A tryptophan on a short strand marks one end of this binding site, with neighbouring helices making up most of the rest. The target is a putative PIN-family toxin from a toxin-antitoxin system of Gammaproteobacteria. Every structure and effect on binding below is computed, not measured.

Target: MKMNKLPQIVIDTCVLISALLSRQGASFNLLKRLGTGEFEINLSVPLCFEYESIAKRIALEKQLQLTEKDIEELVEIMTKSANLWKIYFLTRPFLPDPNDELLLELAFHANCDFIVTHNLKDFRGVKDYFGIEVVTPKQFIQFLETQHQE

Starting minibinder: EKLRRGRISEEKFKEIVEAFKRIISRLKEKEKDELTPEEREEFDTAFDRLDEFYDLGDYRTLSEVHSIGFDVIGLYAERKEQ

Predicted structure:
Amino acid sequence: MKMNKLPQIVIDTCVLISALLSRQGASFNLLKRLGTGEFEINLSVPLCFEYESIAKRIALEKQLQLTEKDIEELVEIMTKSANLWKIYFLTRPFLPDPNDELLLELAFHANCDFIVTHNLKDFRGVKDYFGIEVVTPKQFIQFLETQHQE
Amino acid sequence: EKLRRGRISEEKFKEIVEAFKRIISRLKEKEKDELTPEEREEFDTAFDRLDEFYDLGDYRTLSEVHSIGFDVIGLYAERKEQ
């Protein structure tokens, strides 16, 4: 399906983490395509804090060479490429995990077309109820390839 | 409420390049005694290319900047794993 506007997406924290742990996967390749004009990412302040918090913990646990400052600057790079939103949490929760709910609320408020995650089952019901596609990084990249037919 | 558009300006572009350069510089310094000549050349090449993009200021090349920066970071962030 060809879209007439840039896809609007949110990226689950697990995708960022997968990209930090492996250069060989779709998560890493998706991050490299930031700024290509093929899609726009949407972030909120709470999601940026979650990115930093979890990435710093994983870097320590896996003994990555990234310092806390490096991780802060990586998230800063992502935010400079993103639409940034203030989230106002007045709605009834749809998902059981608060972190998944945070991502969903952002996707809804930003009118996103896609939630990109490795954990499709954690977002069961979102497509049917909100009309937001829930896809893996590999699936999203495959979608982008269908948009390049010229 | 939308706080900021994600549209890249020349100013944001240069800030992104500088952030990548700072990360890459810290990685290079931390690993300098463990880098092979080939790995050192990869750092130096990446840094030189990022400088060229910074000097040109053409924000339409942001994808190349992201590609260079994430490739170097991803390749060398894992060196001490195990």

Edits always change the binder, and the partners named for its residues belong to the target. Each variant is built on and compared with the baseline, the best design so far.

Problem. Serine goes in place of Arg5, a loop residue grazing the target's Ala82 and Asn83, and lysine in place of Glu81, which has no steady partner. What happens?

Solution. Predicted affinity rises, and this becomes the baseline. Neither position gains contacts, although the binder's Lys2 now hydrogen-bonds to Asn83. The contacts offer little explanation.

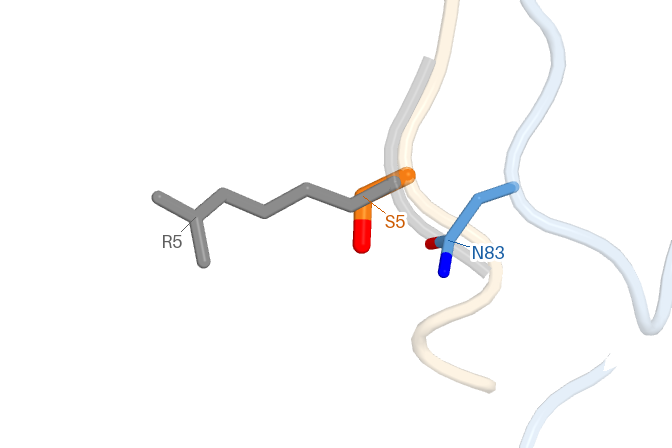
Serine in place of Arg5 near Asn83, with the old side chain gray, the new one orange and target residues blue. In every panel, a dashed line is a polar contact in that particular model; the text follows the consensus of the predictions, so the two can differ.

Problem. Try leucine in place of Ala19, which rests on the target's Ile77, and methionine in place of His66, which touches Leu34 and hydrogen-bonds to its backbone. How does this fare?

Solution. It is a better predicted binder, and both edits stay. Leu19 spans Glu73, Glu76, Ile77 and Lys80, while Met66 gives up the hydrogen bond but touches both Leu34 and Ile77. Together they probably bury more nonpolar surface.

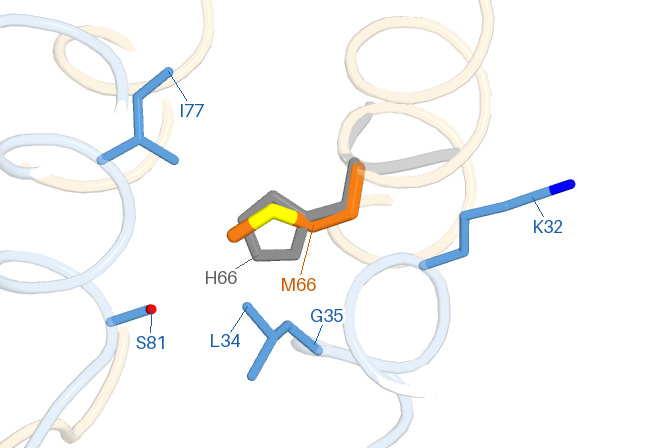
Methionine in place of His66, with the target's Leu34, Gly35 and Ile77.

Problem. The binder's Glu1 and Leu3 pair backbones with Lys86 and Leu84, and Leu3 also lies against Leu84, Trp85 and Lys86. What about leucine in place of Glu1 and phenylalanine in place of Leu3?

Solution. Predicted affinity falls, so the baseline stands. Both backbone bonds vanish, and the new residues only brush the target. The ring may be too bulky for close strand pairing.

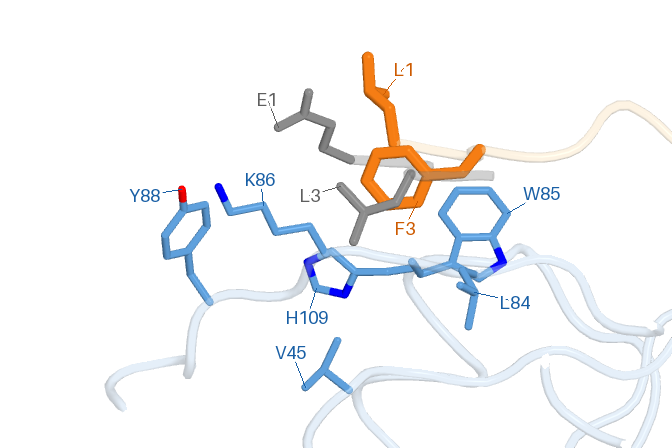
Leucine in place of Glu1 and phenylalanine in place of Leu3, beside target residues Leu84 to Lys86.

Problem. Consider arginine in place of Ile16, which touches the target's Lys80, and serine in place of Ala77, which touches Leu66. What follows?

Solution. This is a far poorer predicted binder and is dropped. Arg16 hydrogen-bonds to Ser81, and Ser77 to the backbone of Leu20. Those bonds may not repay the cost of burying polar groups, including a positive charge beside Lys80.

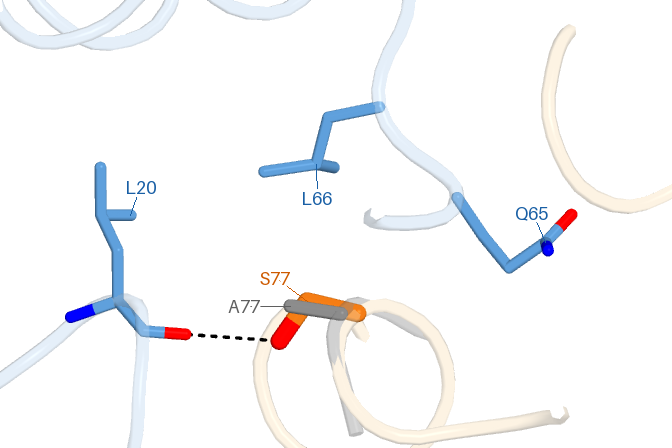
Serine in place of Ala77, with the target's Leu20, Gln65 and Leu66.

Problem. Lysine goes in place of Glu1, backbone partner of Lys86, and leucine in place of Phe70, which nestles among Phe28, Leu31, Lys32 and Leu74. What is the effect?

Solution. Predicted affinity falls, and neither edit stays. Lys1 keeps the backbone bond, but Leu70 reaches only Phe28 and Leu31, so it probably underfills this largely hydrophobic patch.

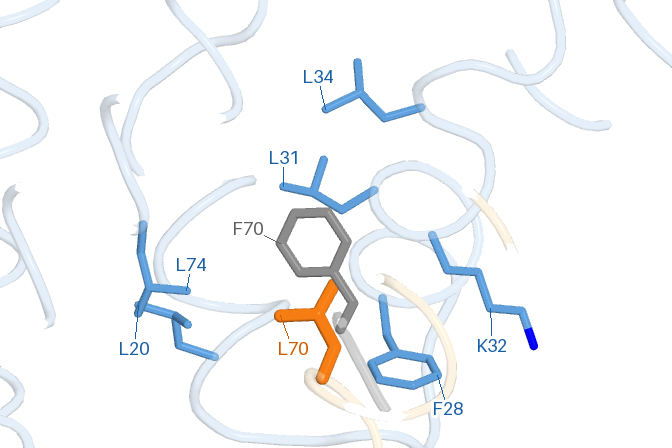
Leucine in place of Phe70, with the target's Phe28, Leu31, Lys32 and Leu74.

Problem. Take threonine in place of Arg22, which salt-bridges to Glu73, and glutamate in place of Gly74, which skims Arg23 and Phe28. Better or poorer?

Solution. Predicted affinity falls steeply, and the variant is discarded. Glu74 forms salt bridges with Arg23 and Lys62, but Thr22 has no steady contact, the binder shifts, and its Glu15 loses Lys80. Making room for glutamate may disturb the fit.

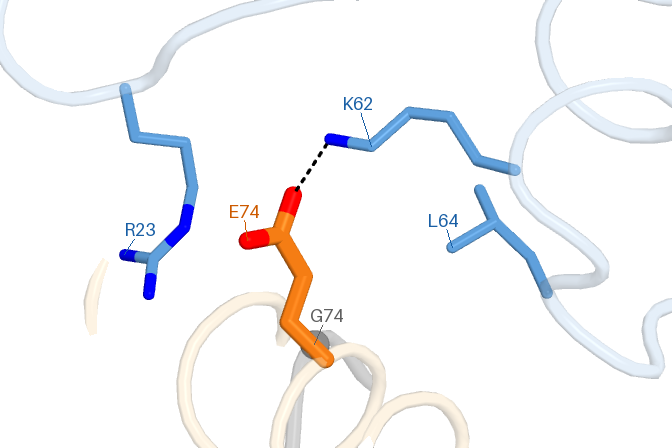
Glutamate in place of Gly74 near the target's Arg23 and Lys62, with the old binder laid onto the new pose.

Problem. What comes of arginine in place of Glu15, salt-bridged to Lys80, and asparagine in place of Phe70, on the patch around the target's Phe28?

Solution. A much poorer predicted binder results, and the baseline holds. The binder docks differently, with Arg15 unpartnered and Asn70 over by Lys86 and Ile87. Charge reversal and loss of a hydrophobic anchor could both contribute.

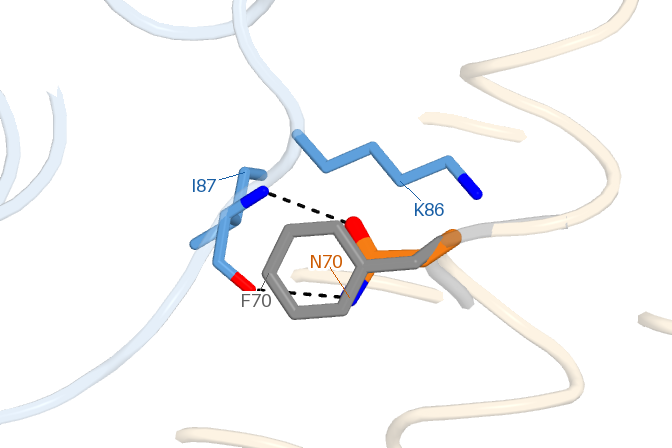
Asparagine in place of Phe70 near the target's Lys86 and Ile87, with the old binder laid onto the new pose.

Problem. Arginine goes in place of Phe20, which leans on the target's Ile77, and serine in place of Ala77, next to Leu66. What is expected?

Solution. Predicted affinity falls sharply, and both edits are dropped. No reliable binding arrangement emerges. A charge probably suits the nonpolar Ile77 badly, but serine at binder position 77 now appears in two steep losses and may share responsibility.

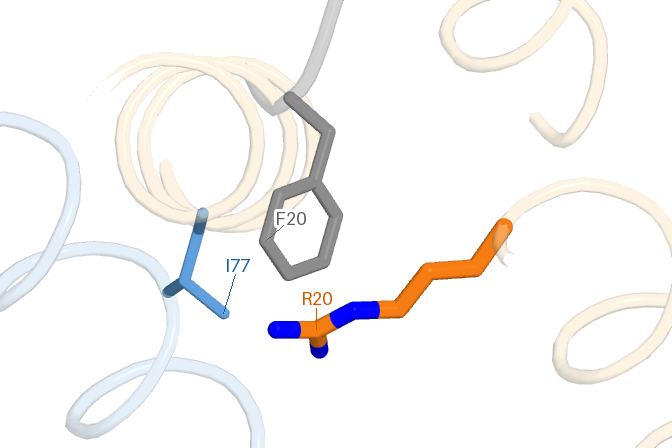
Arginine in place of Phe20 near the target's Ile77, with the variant laid onto the earlier pose.

Problem. Try tryptophan in place of Lys2, which contacts Asn83 and Trp85, and valine in place of Leu19, which spans Glu73, Glu76, Ile77 and Lys80. Which way does it go?

Solution. The variant is a poorer predicted binder and is set aside. Trp2 keeps only Trp85, and Val19 only Glu73 and Ile77. As with the original alanine, a shorter side chain at 19 seems to cover too little helix.

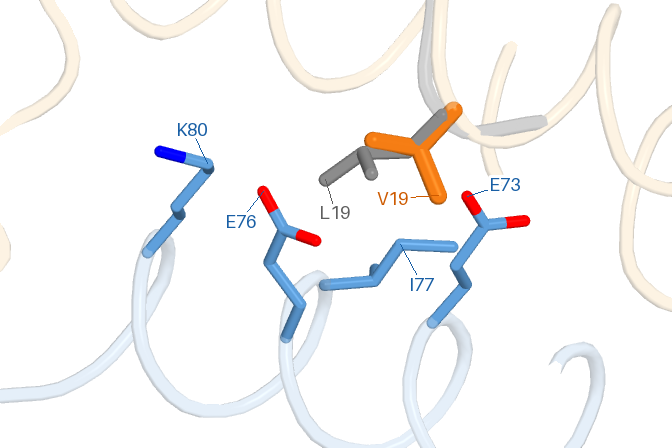
Valine in place of Leu19, with the target's Glu73, Glu76, Ile77 and Lys80.

Problem. Isoleucine goes in place of Leu3, lying along Leu84 to Lys86, and arginine in place of Leu27, which lightly touches Gln65 and Asp70. What results?

Solution. Predicted affinity is about level, so the baseline remains. Ile3 preserves the strand contacts. Arg27 hydrogen-bonds to Gln65 and salt-bridges to Asp70, gains perhaps offset by the cost of shedding water.

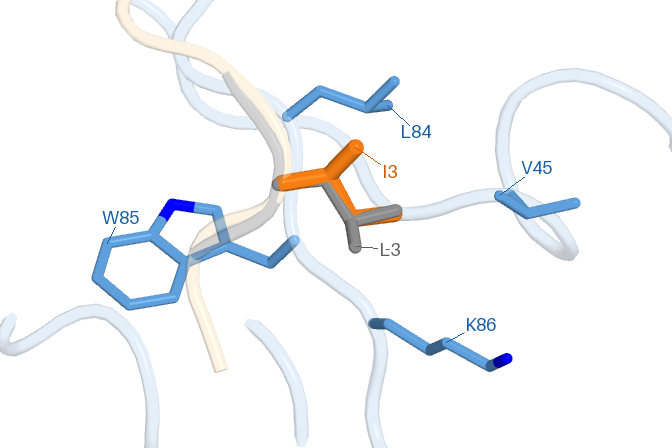
Isoleucine in place of Leu3, with the target's Val45, Leu84, Trp85 and Lys86.

Problem. Consider alanine in place of Gly6, whose backbone bonds to Ala82 and Asn83, and lysine in place of Leu75, which touches Arg23. How do they fare?

Solution. Predicted affinity rises, giving a new baseline. Ala6 keeps the Asn83 bond, loses the other, and nestles against Glu40, Ala82 and Asn83, while Lys75 still touches Arg23. The added methyl plausibly fills a small gap, though neither edit is tested alone.

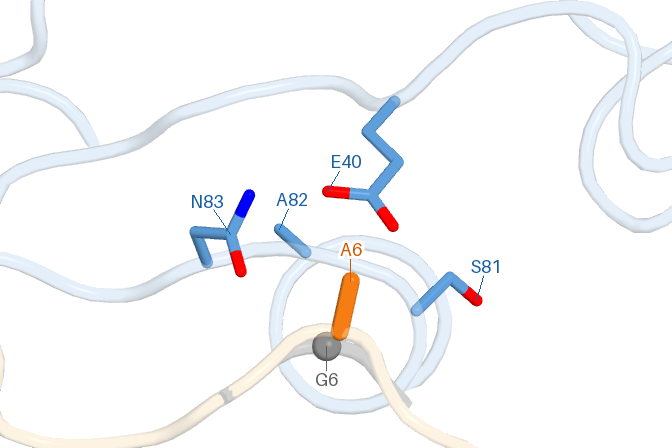
Alanine in place of Gly6, with the target's Glu40, Ala82 and Asn83.

Problem. What about tyrosine in place of Ile16, against Lys80, and serine in place of Gly74, just within reach of Arg23 and Phe28?

Solution. This far poorer predicted binder is dropped, and it has no dependable pose. Both edits add bulk, so crowding at either position is plausible.

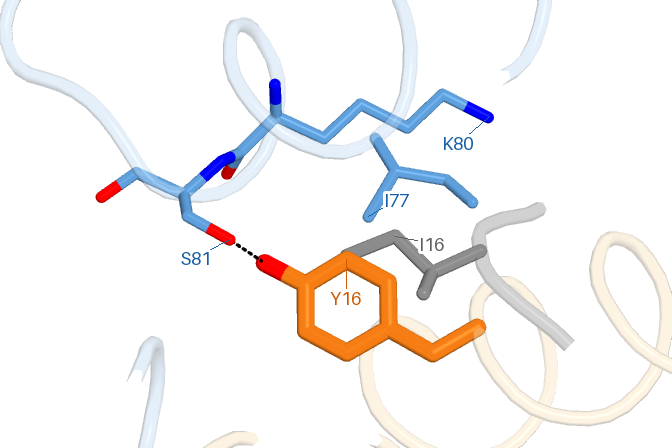
Tyrosine in place of Ile16, with the target's Ile77, Lys80 and Ser81.

Problem. Glutamine goes in place of Glu15, salt-bridged to Lys80, and asparagine in place of Arg26, which touches Lys69 and salt-bridges to Asp70 and Glu73. What is the outcome?

Solution. Predicted affinity hardly moves, and the baseline is kept. Gln15 hydrogen-bonds to Lys80, and Asn26 to Asp70. Neutral polar groups apparently can stand in for these charges.

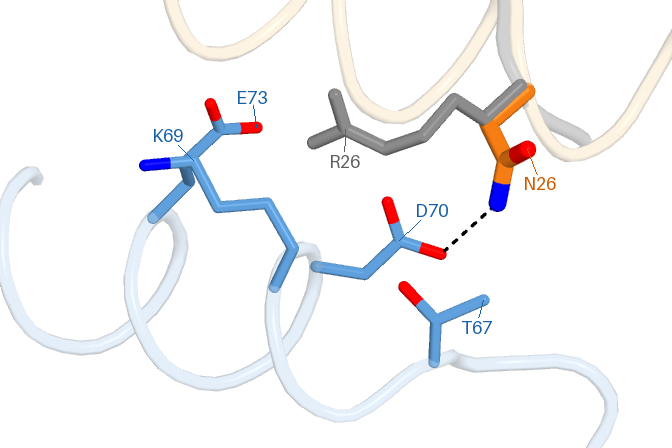
Asparagine in place of Arg26, with the target's Lys69, Asp70 and Glu73.

Problem. Take tyrosine in place of Arg26, partner of Asp70 and Glu73, and aspartate in place of Lys75, beside Arg23. What happens?

Solution. Predicted affinity falls a long way, and the edits are discarded. With no trustworthy pose, the cause is uncertain. The ring may fit badly, or aspartate may weaken the binder's helix.

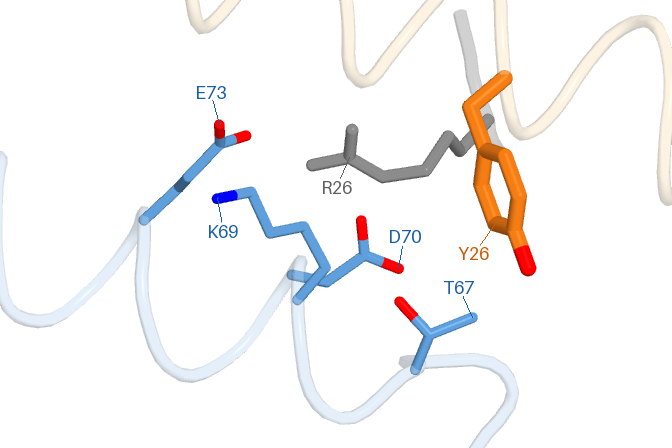
Tyrosine in place of Arg26 near the target's Asp70 and Glu73, with the variant laid onto the earlier pose.

Problem. Histidine goes in place of Arg26, at that same acidic pair, and leucine in place of Asp71, salt-bridged to the target's Lys32. How does this compare?

Solution. It is a much poorer predicted binder, without a settled pose, and is dropped. Since asparagine is tolerated at 26, ring shape or the loss of a polar partner for Lys32 seems likelier than lost positive charge alone.

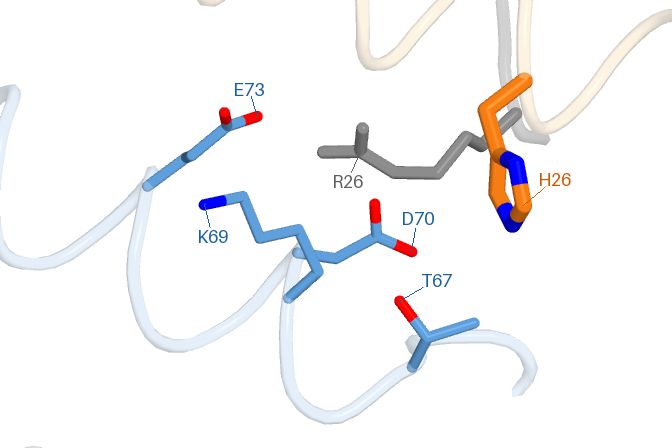
Histidine in place of Arg26 near the target's Asp70 and Glu73, with the variant laid onto the earlier pose.

Problem. Try glutamine in place of Lys75, touching Arg23, and histidine in place of Arg79, which lacks a steady partner. What follows?

Solution. Predicted affinity is essentially unchanged, as is the baseline. Gln75 still touches Arg23 and His79 stays unpartnered, suggesting that neither position needs a positive charge.

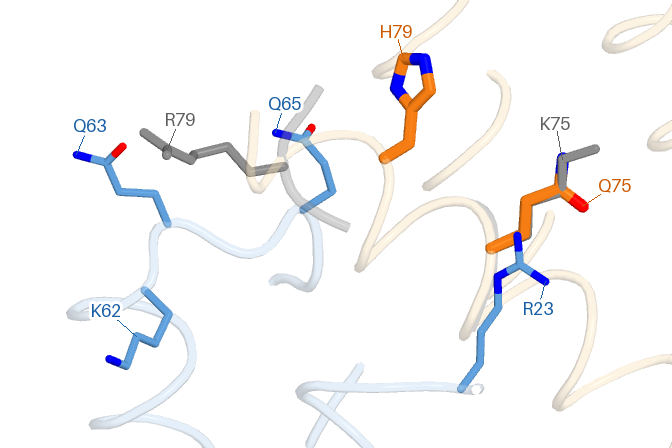
Glutamine in place of Lys75 and histidine in place of Arg79, with the target's Arg23, Lys62 and Gln65.

Problem. Isoleucine goes in place of Glu1, whose backbone bonds to Lys86 and His109, and glutamine in place of Ile23, which lies against Asp70, Glu73 and Leu74. What is the effect?

Solution. Predicted affinity falls markedly, and neither edit stays. Ile1 keeps Lys86 but swaps His109 for Tyr88. Gln23 hydrogen-bonds to the backbone of Asp70 yet loses Leu74, probably giving up useful hydrophobic contact.

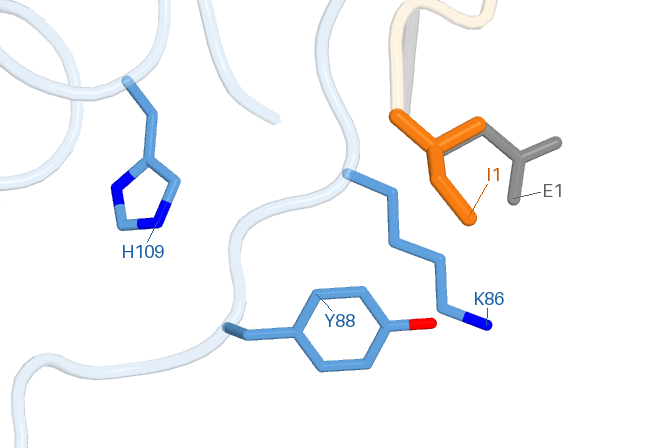
Isoleucine in place of Glu1, with the target's Lys86, Tyr88 and His109.

The overall best design carries Ser5, Ala6, Leu19, Met66, Lys75 and Lys81. It is a far better predicted binder than the start, with a confidently modelled interface.

Final design: EKLRSARISEEKFKEIVELFKRIISRLKEKEKDELTPEEREEFDTAFDRLDEFYDLGDYRTLSEVMSIGFDVIGKYAERKKQ

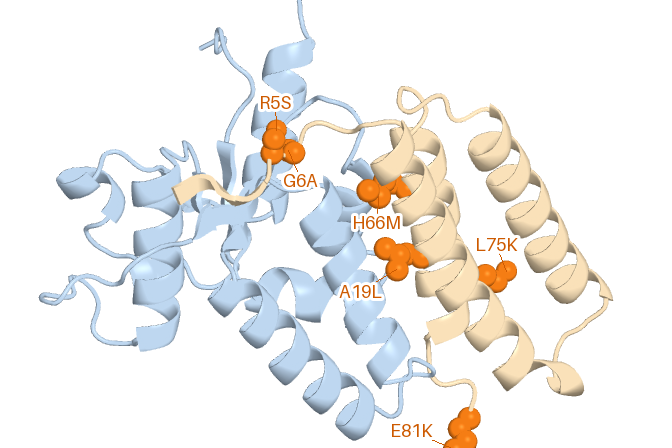
The final complex, with the target pale blue, the binder pale orange and the changed side chains as orange spheres.

Because edits come in pairs, preferences at single positions are inferences. The predictions favor a binder strand paired with the target's Leu84 to Lys86, with leucine or isoleucine at position 3 and alanine at 6. They favor nonpolar cover for the target helix from Leu74 to Lys80, supplied by the binder's Ile16, Leu19, Phe20, Ile23 and Met66. The binder's Phe70 fills the patch around the target's Phe28.

Around this core, the predictions favor keeping the binder's Arg22 opposite Glu73 and its Asp71 opposite Lys32, while positions 15 and 26 accept either their original charges or neutral amides. They favor glycine at 74 and alanine at 77. They disfavor rings at 3, 16 and 26, smaller side chains at 19 and 70, replacement of Glu1, and polar groups in the hydrophobic core, even when these make new hydrogen bonds.